The target was an IrrE N-terminal-like domain-containing protein from a Caulobacteraceae bacterium, possibly just one domain of it. Its site combined strands, loops and short stretches of helix.

Target sequence: MAEDHDITIAGQRWLLRFTRLKGRADGWTCYDERPPKMLVDDRLKNGQRLETVLHELAHAVLGSTISEETVTELARVQRRVLWQILRYREVPRGE

Starting antibody Fv: VH: EVQLQESGPSLVKPSQTLSLTCSVTGDSVTRGFWSWIRKFPGNKLEYMGYIGYFGLIYYHPSLKSRISITRDTSKNQYYLQLNSVTTEDTATYYCARGQLFYWGQGTSVTVSS VL: DIVLTQSPATLSVTPGDSVSLSCRASQSVFPFLHWYQQKSHESPRLLIKYADELASGIPSRFSGSGSGTDFTLSINSVETEDFGMYFCQQGFSGPPTFGGGTKLEIK

In silico complex, binder last:
Amino acid sequence: MAEDHDITIAGQRWLLRFTRLKGRADGWTCYDERPPKMLVDDRLKNGQRLETVLHELAHAVLGSTISEETVTELARVQRRVLWQILRYREVPRGE
Amino acid sequence: EVQLQESGPSLVKPSQTLSLTCSVTGDSVTRGFWSWIRKFPGNKLEYMGYIGYFGLIYYHPSLKSRISITRDTSKNQYYLQLNSVTTEDTATYYCARGQLFYWGQGTSVTVSS
Amino acid sequence: DIVLTQSPATLSVTPGDSVSLSCRASQSVFPFLHWYQQKSHESPRLLIKYADELASGIPSRFSGSGSGTDFTLSINSVETEDFGMYFCQQGFSGPPTFGGGTKLEIK
């Protein structure tokens, strides 16, 4: 079952969707869909889920020409700080 | 529906500046990424660069000394300037959005004396 | 830049034949491999997005497959309107790059 969230990047509505992805990619950033969207594989949990969301956000804001190496390192360091050091966690919706 | 349309001169002399306009309808040039691409005689395609969110710019390194991409949000247009052209810059020029799923019709430019 | 190598350069077929066109990438690009058709004096027309997803309005005789570095565009029962150039394009990393194309022509 898909889990959908609306987000805004520079005044533009984007869809963040957690869903089962095929293939070996953990996330997809899809600029030309309407609305544009970030897909994250719903099998990813905890810190890996956070890291993948951060990875796709970097692509969405900065464009596809930033290197995969740079985006990966940024997401890894951000997850280290947010998840591991500061202990941020998702709070279940509707509770 | 997003539509893109290129306009500008079809003939430019060597050493001059090529200036093209992309007129956009159905979306705002302030949102997403807006690209220029060219197709050479012989069907080779070359990505030239984009202007994106907040005016973020990418130029292909092979063109970096000669290319400028700008936009005018009040007209919903974005522009290509290519300085110091030679006959090797003869191509069909396209504007395109995002992942390149939306293209303009293309405009043919010849660089010749 | 990521290099895309298309083969064959030219494919001569009779309408009704089924064909496969190859695109090989210099590194893994899945799923950001897209296929376009381009006829003379026209802009590229998107056929397949994300390796295997049929674009809106494209006939079901077109299909895409592959992962990693090896991708295939298939046309089941070629029709006369299908003759023209076919390009692959990657959007995985760095500047978008394009294959050299495969010309599909009538035998």

Heavy and light chain residues carry the prefixes H: and L:, target residues carry none, and numbering is sequential along each chain. All structures and binding outcomes were computed, not measured. Each round mutated the working design, the best so far, which changed only where stated.

## Round 1

H:G98S/L:G91Q replaced glycines in CDR-H3 and CDR-L3 that grazed Y31/D32 and S64, respectively. The pair was expected to leave binding about as it was. Serine rested against Y31 and glutamine hydrogen-bonded to S64, suggesting room for side chains but little net reward from these.

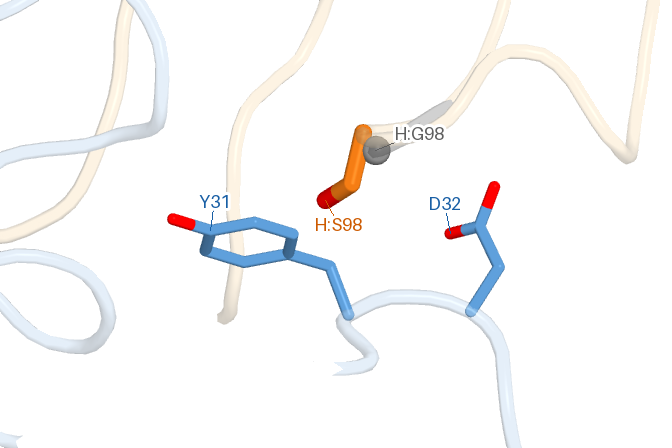
H:G98S near Y31 and D32, with the old side chain gray, the new one orange and target residues blue. Only one of the repeated predictions is pictured each time, with dashes for its possible hydrogen bonds; the text counts only contacts that most of the models share.

## Round 2

H:G26P/H:G98L changed a CDR-H1 glycine skimming R34 and the glycine beside Y31 and D32. The complex was likely far looser, and could not be modelled reliably. Proline may have strained its loop, or leucine may have suited its polar surroundings poorly.

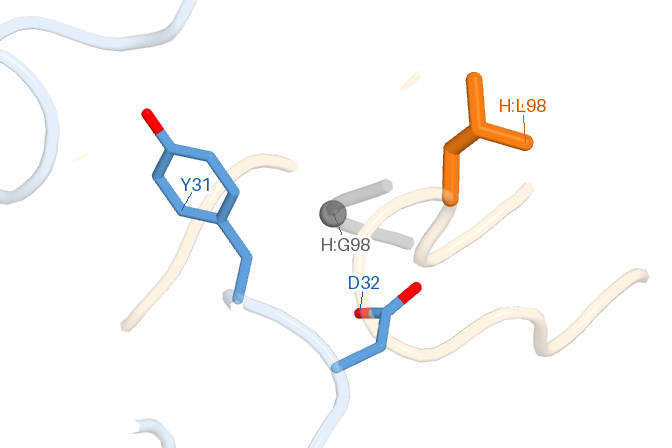
H:G98L near Y31 and D32, laid onto the earlier design's pose.

## Round 3

H:R31N/H:Y50H replaced a CDR-H1 arginine lying against Q12 and a CDR-H2 tyrosine hydrogen-bonded to T65 and the L62 backbone. With these applied, predicted binding went up, and the variant became the working design. Asparagine still touched Q12 and histidine T65, but the tyrosine's hydrogen bonds were gone. The contacts did not explain the gain, though removing positive charge near R34 may have helped.

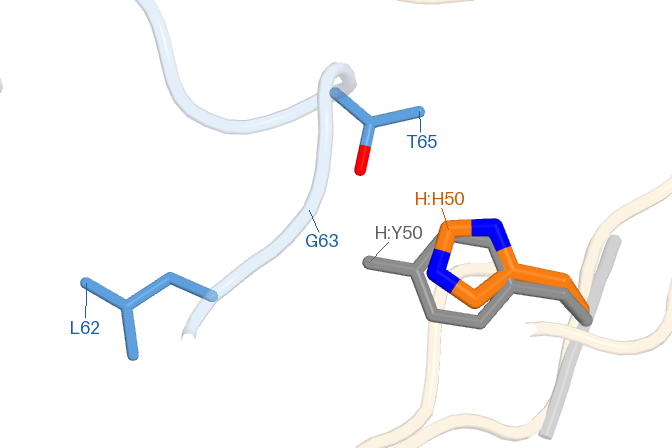
H:Y50H near L62, G63 and T65.

## Round 4

H:F54Y/H:G98D altered a CDR-H2 phenylalanine resting on A10 and the glycine beside Y31 and D32. This variant bound more tightly in the prediction and was carried forward. Tyrosine added a hydrogen bond to the A10 backbone, while aspartate formed a salt bridge with R34. H:N31 also gained hydrogen bonds to Q12 and R34. Together these plausibly outweighed repulsion between the new aspartate and D32.

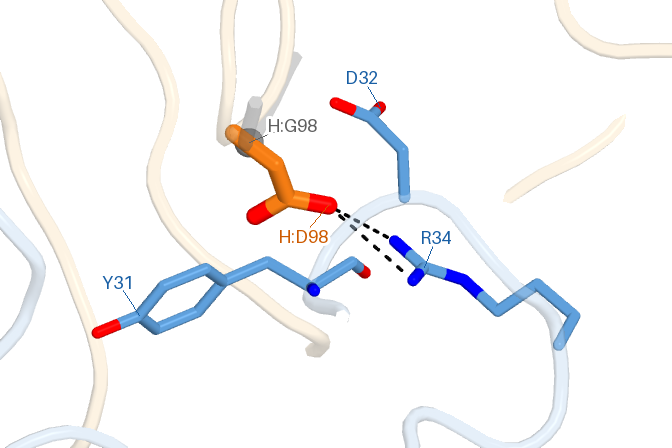
H:G98D near Y31, D32 and R34.

## Round 5

H:Y53W/L:F32K changed a CDR-H2 tyrosine that touched I9 and A10 and hydrogen-bonded to W14, plus a CDR-L1 phenylalanine against W28. The pair was expected to weaken binding greatly. Tryptophan reached V61 but lost the W14 hydrogen bond, H:Y54 lost its bond to A10, and lysine scarcely met W28. Crowding or lost aromatic contact could have been responsible.

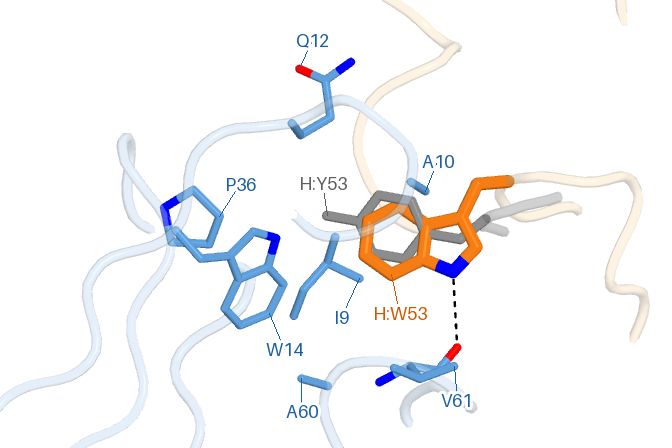
H:Y53W near I9, A10, Q12, W14 and V61.

## Round 6

H:Q99S/L:P96L replaced a CDR-H3 glutamine hydrogen-bonded to the Y31 and D32 backbone, and a CDR-L3 proline grazing T65. The complex was likely tighter, and this became the working design. Serine hydrogen-bonded to D32, although H:R97 lost its salt bridge there. Leucine only brushed S64, but L:G94 gained a backbone hydrogen bond with T65. A compact donor beside D32 or a resettled light chain loop may have helped.

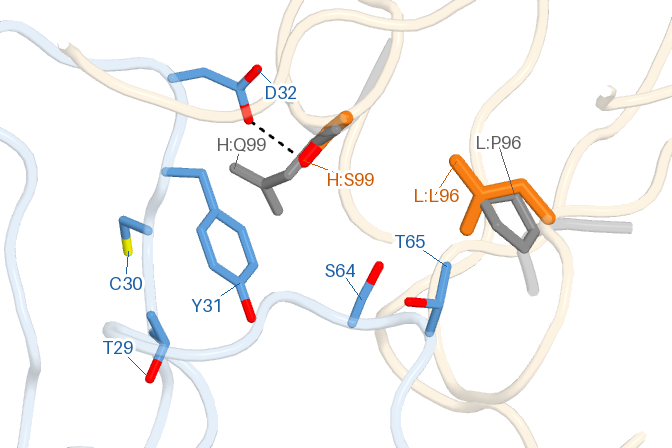
H:Q99S/L:P96L near Y31, D32, S64 and T65.

## Round 7

H:F33Q/L:S93F changed a CDR-H1 phenylalanine nestled against Y31, L62 and G63, and a CDR-L3 serine hydrogen-bonded to the E68 backbone. With both applied, predicted binding fell sharply. Glutamine hydrogen-bonded to S64, and the new phenylalanine merely leaned on E68. The added polar contacts apparently could not replace the ring's packing and the serine's bond.

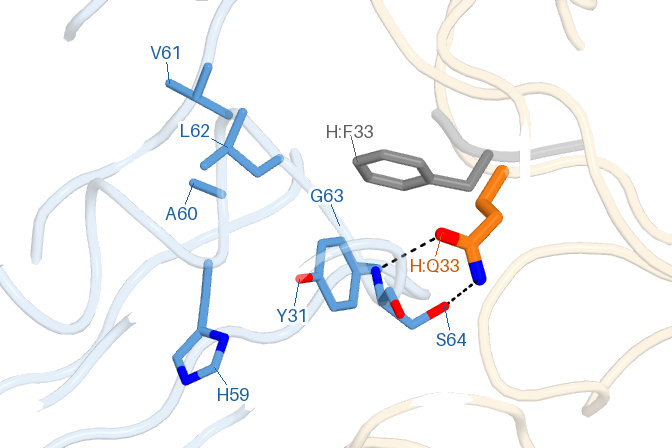
H:F33Q near Y31, L62, G63 and S64.

## Round 8

H:N31E/H:F33N altered the asparagine bonded to Q12 and R34, and the same CDR-H1 phenylalanine. The modelled variant bound far less tightly. Glutamate lost the Q12 hydrogen bond, and the new asparagine hardly reached Y31 or G63. Both polar replacements of H:F33 thus gave up its packing, suggesting that this patch favored a large nonpolar ring, though neither was tested alone.

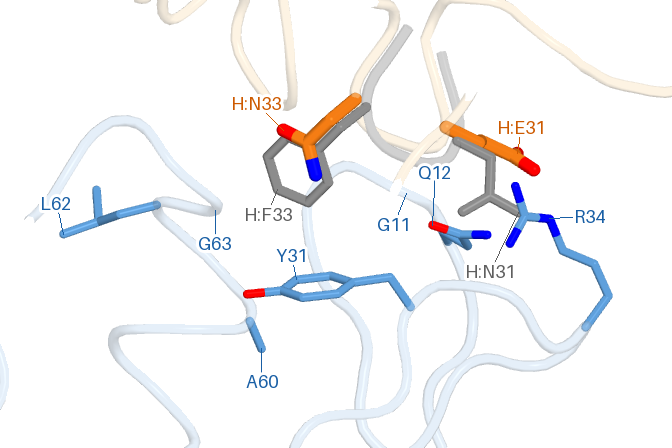
H:N31E/H:F33N near Q12, Y31, R34, L62 and G63.

## Round 9

H:R97I/L:Y50F replaced a CDR-H3 arginine touching R34 and hydrogen-bonded to the D32 backbone, and a CDR-L2 tyrosine lying against W28 with its backbone bonded to R24. The pair was expected to weaken binding severely. Phenylalanine kept both contacts, whereas isoleucine lost the D32 bond and H:N31 let go of R34. The arginine may have organized this region despite sharing R34's charge.

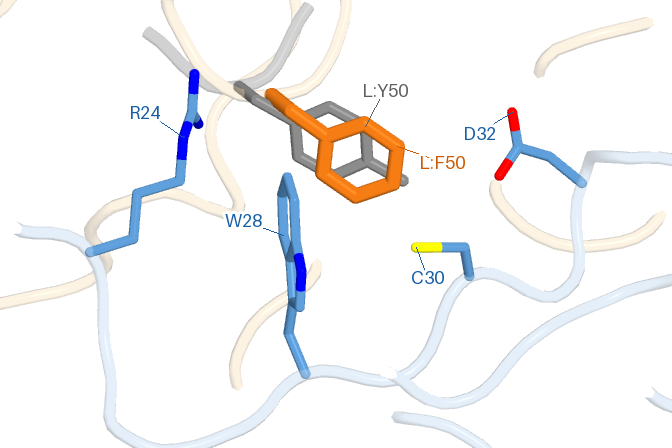
L:Y50F near R24, W28, C30 and D32.

## Round 10

H:D27W/L:G94V changed a CDR-H1 aspartate salt-bridged to R34 and the CDR-L3 glycine bonded to the T65 backbone. The complex was likely much looser, with no dependable placement of the antibody. Tryptophan could not form a salt bridge, and branched valine may have disfavored the backbone shape that glycine allowed.

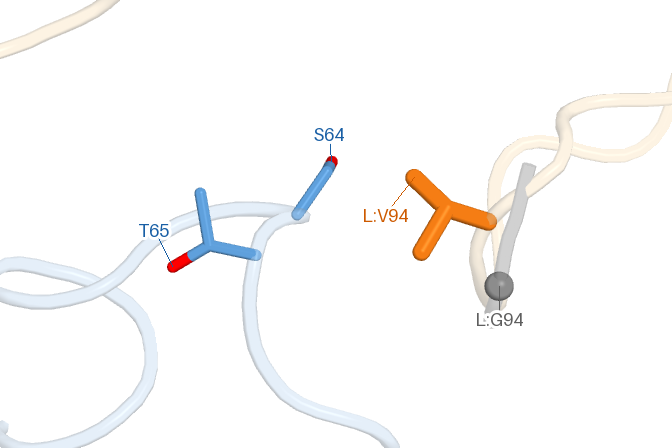
L:G94V near S64 and T65.

## Round 11

L:Y50R/L:L96F altered the tyrosine contacting W28 and R24, and the leucine brushing S64. With these applied, computed binding dropped steeply. Arginine stayed against W28 but lost the bond to R24, perhaps through charge repulsion. Phenylalanine pressed against S64 and T65, and its bulk may have cost L:S93 its bond to E68.

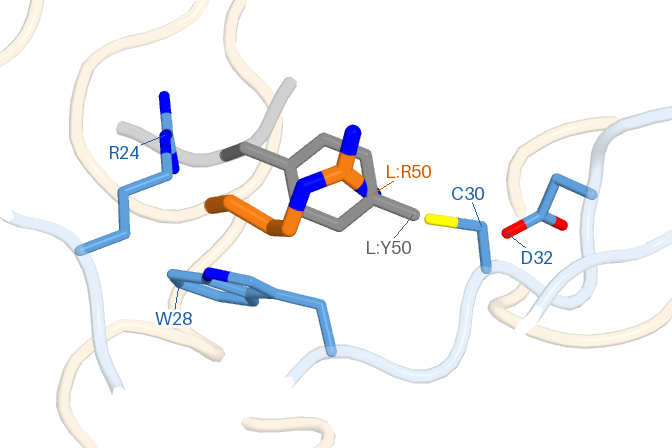
L:Y50R near R24, W28, C30 and D32.

## Round 12

L:D52N/L:F92R replaced a CDR-L2 aspartate salt-bridged to R24 and a CDR-L3 phenylalanine resting on E68. The variant was predicted to bind about as tightly as the working design. Asparagine made no lasting contact, while arginine formed a salt bridge with E68. One charge pair may simply have offset the loss of the other.

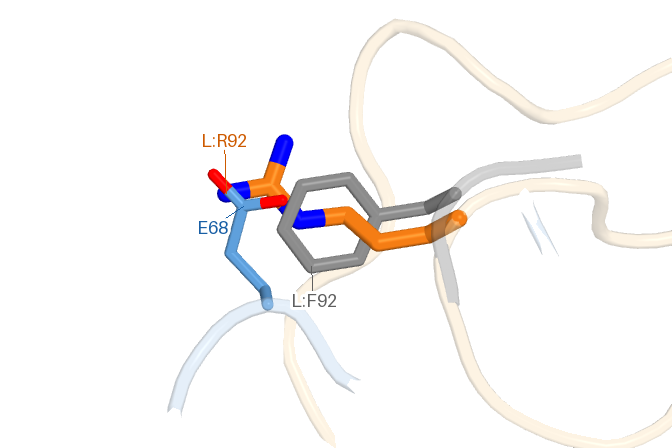
L:F92R beside E68.

## Round 13

H:Y54F/H:F101Y changed the tyrosine hydrogen-bonded to A10 and a CDR-H3 phenylalanine against D32. The pair was expected to weaken binding substantially. Both rings kept their packing, but the A10 hydrogen bond vanished and the new hydroxyl at H:101 found no target partner. The lost bond was the most visible explanation.

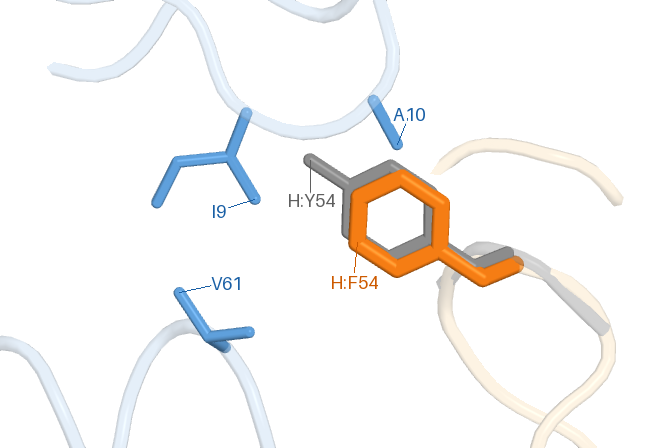
H:Y54F near I9, A10 and V61.

## Round 14

H:Y54F/H:F101W revisited the same residues, beside A10 and D32. The complex was likely far looser. Tryptophan still touched D32, but the A10 bond disappeared, as did the light chain's bonds to R24. The larger ring may have shifted the interface, so H:Y54F could not take sole blame.

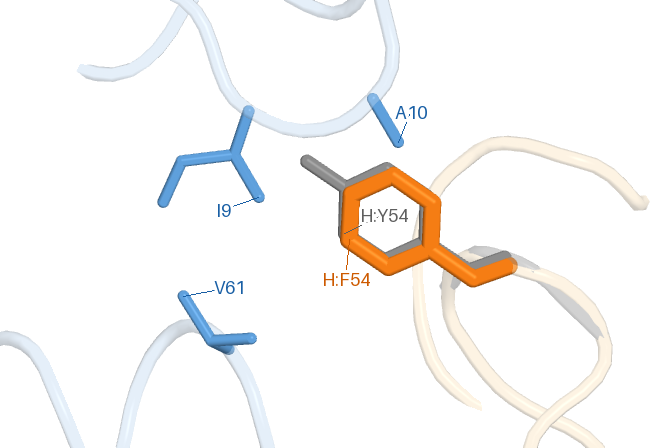
H:Y54F with I9, A10 and V61.

## Round 15

H:G32E/H:Y53W replaced a CDR-H1 glycine skimming R34 and the tyrosine set among I9, A10, Q12 and W14. With both applied, predicted binding plunged, and the antibody's position became uncertain. Tryptophan may have fitted poorly, as suspected in round 5, or glutamate may have lacked room.

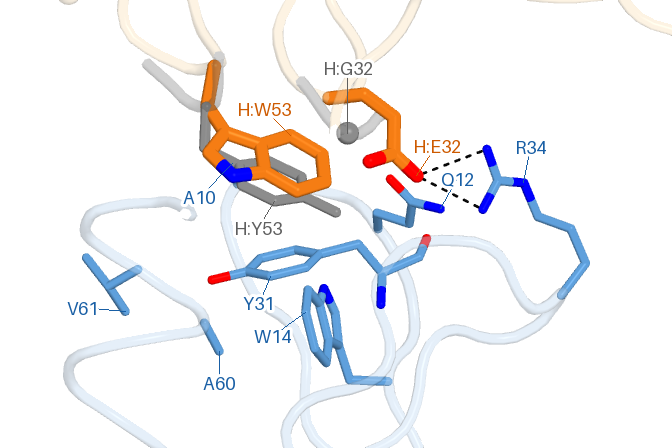
H:G32E/H:Y53W near A10, Q12, W14, Y31 and R34.

## Round 16

H:Y54L/L:F92I changed the tyrosine bonded to A10 and the phenylalanine against E68. The variant bound less tightly in the model. Leucine touched A10 without hydrogen bonding, and isoleucine left E68, only grazing S64. Every replacement of H:Y54 had lost the A10 bond, supporting a role for its hydroxyl.

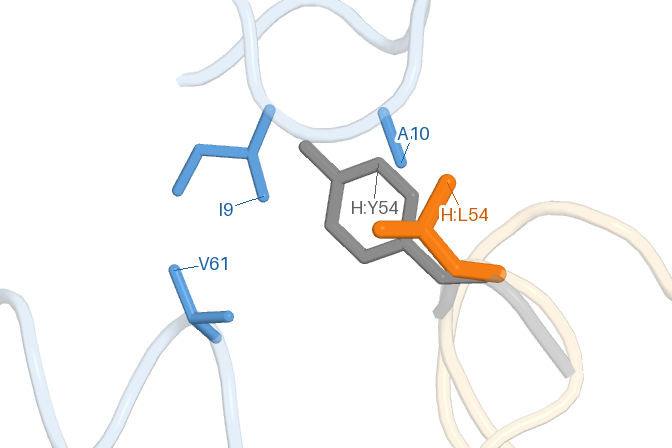
H:Y54L near I9, A10 and V61.

## Round 17

L:Y50D/L:G91S altered the tyrosine contacting W28 and R24, and the glycine near S64. The pair was expected to weaken binding greatly. Both new residues kept similar contacts, but H:R97 and L:S93 lost their bonds to the D32 and E68 backbone. Local contacts did not explain why all the L:Y50 variants fared poorly, and each carried a second mutation.

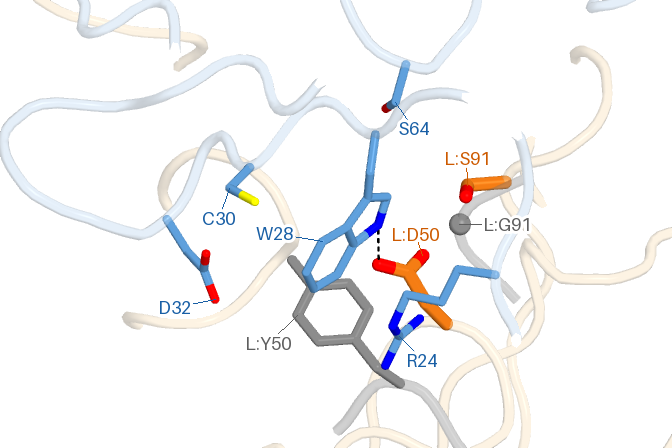
L:Y50D/L:G91S near R24, W28, D32 and S64.

## Round 18

H:N31R/H:D98G restored starting residues in place of the asparagine bonded to Q12 and R34 and the aspartate salt-bridged to R34. The complex was likely far looser. Arginine merely touched Q12, and glycine only grazed Y31 and D32. Both positions lost hold of R34, suggesting that this polar network mattered.

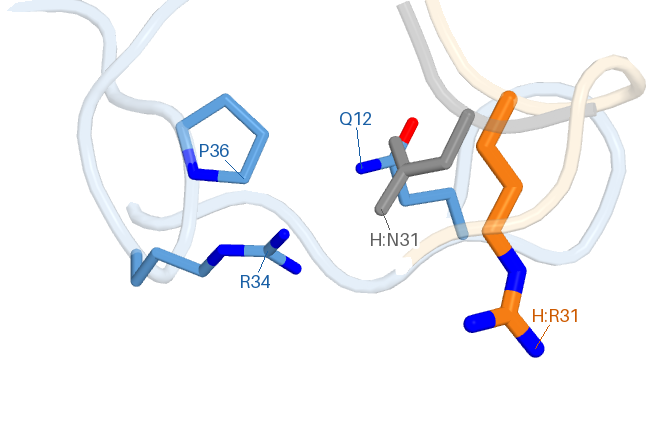
H:N31R near Q12, R34 and P36.

## What the predictions favor

The best design came from round 6 and carried H:R31N/H:Y50H/H:F54Y/H:G98D/H:Q99S/L:P96L. Its interface was modelled confidently, and its predicted binding was far better than that of the starting design.

Final antibody Fv: VH: EVQLQESGPSLVKPSQTLSLTCSVTGDSVTNGFWSWIRKFPGNKLEYMGHIGYYGLIYYHPSLKSRISITRDTSKNQYYLQLNSVTTEDTATYYCARDSLFYWGQGTSVTVSS VL: DIVLTQSPATLSVTPGDSVSLSCRASQSVFPFLHWYQQKSHESPRLLIKYADELASGIPSRFSGSGSGTDFTLSINSVETEDFGMYFCQQGFSGPLTFGGGTKLEIK

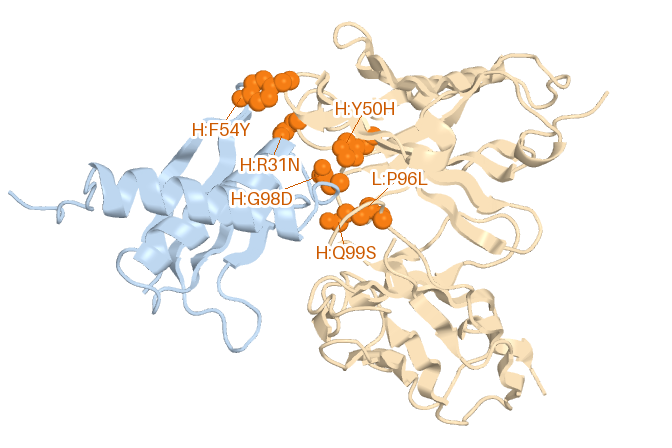
The final complex, with the target pale blue, the binder pale orange and side chains that differ from the start as orange spheres.

Since mutations came in pairs, individual preferences remained inferences. Around D32 and R34, the predictions favored a polar network: aspartates at H:27 and H:98, asparagine at H:31, arginine at H:97 and serine at H:99. Aromatic rings carried the rest, with H:F33 against Y31, L62 and G63, H:Y53 and H:Y54 offering hydroxyls to W14 and A10, and L:F32 and L:Y50 against W28. Near T65 and E68, they favored H:H50 and the small L:S93 and L:G94, while L:92 appeared to tolerate arginine.

They argued against polar replacements for H:F33, larger rings at H:53 or H:101, loss of the H:Y54 hydroxyl, and replacement of the glycines at H:26, H:32 and L:94 with rigid or bulky residues.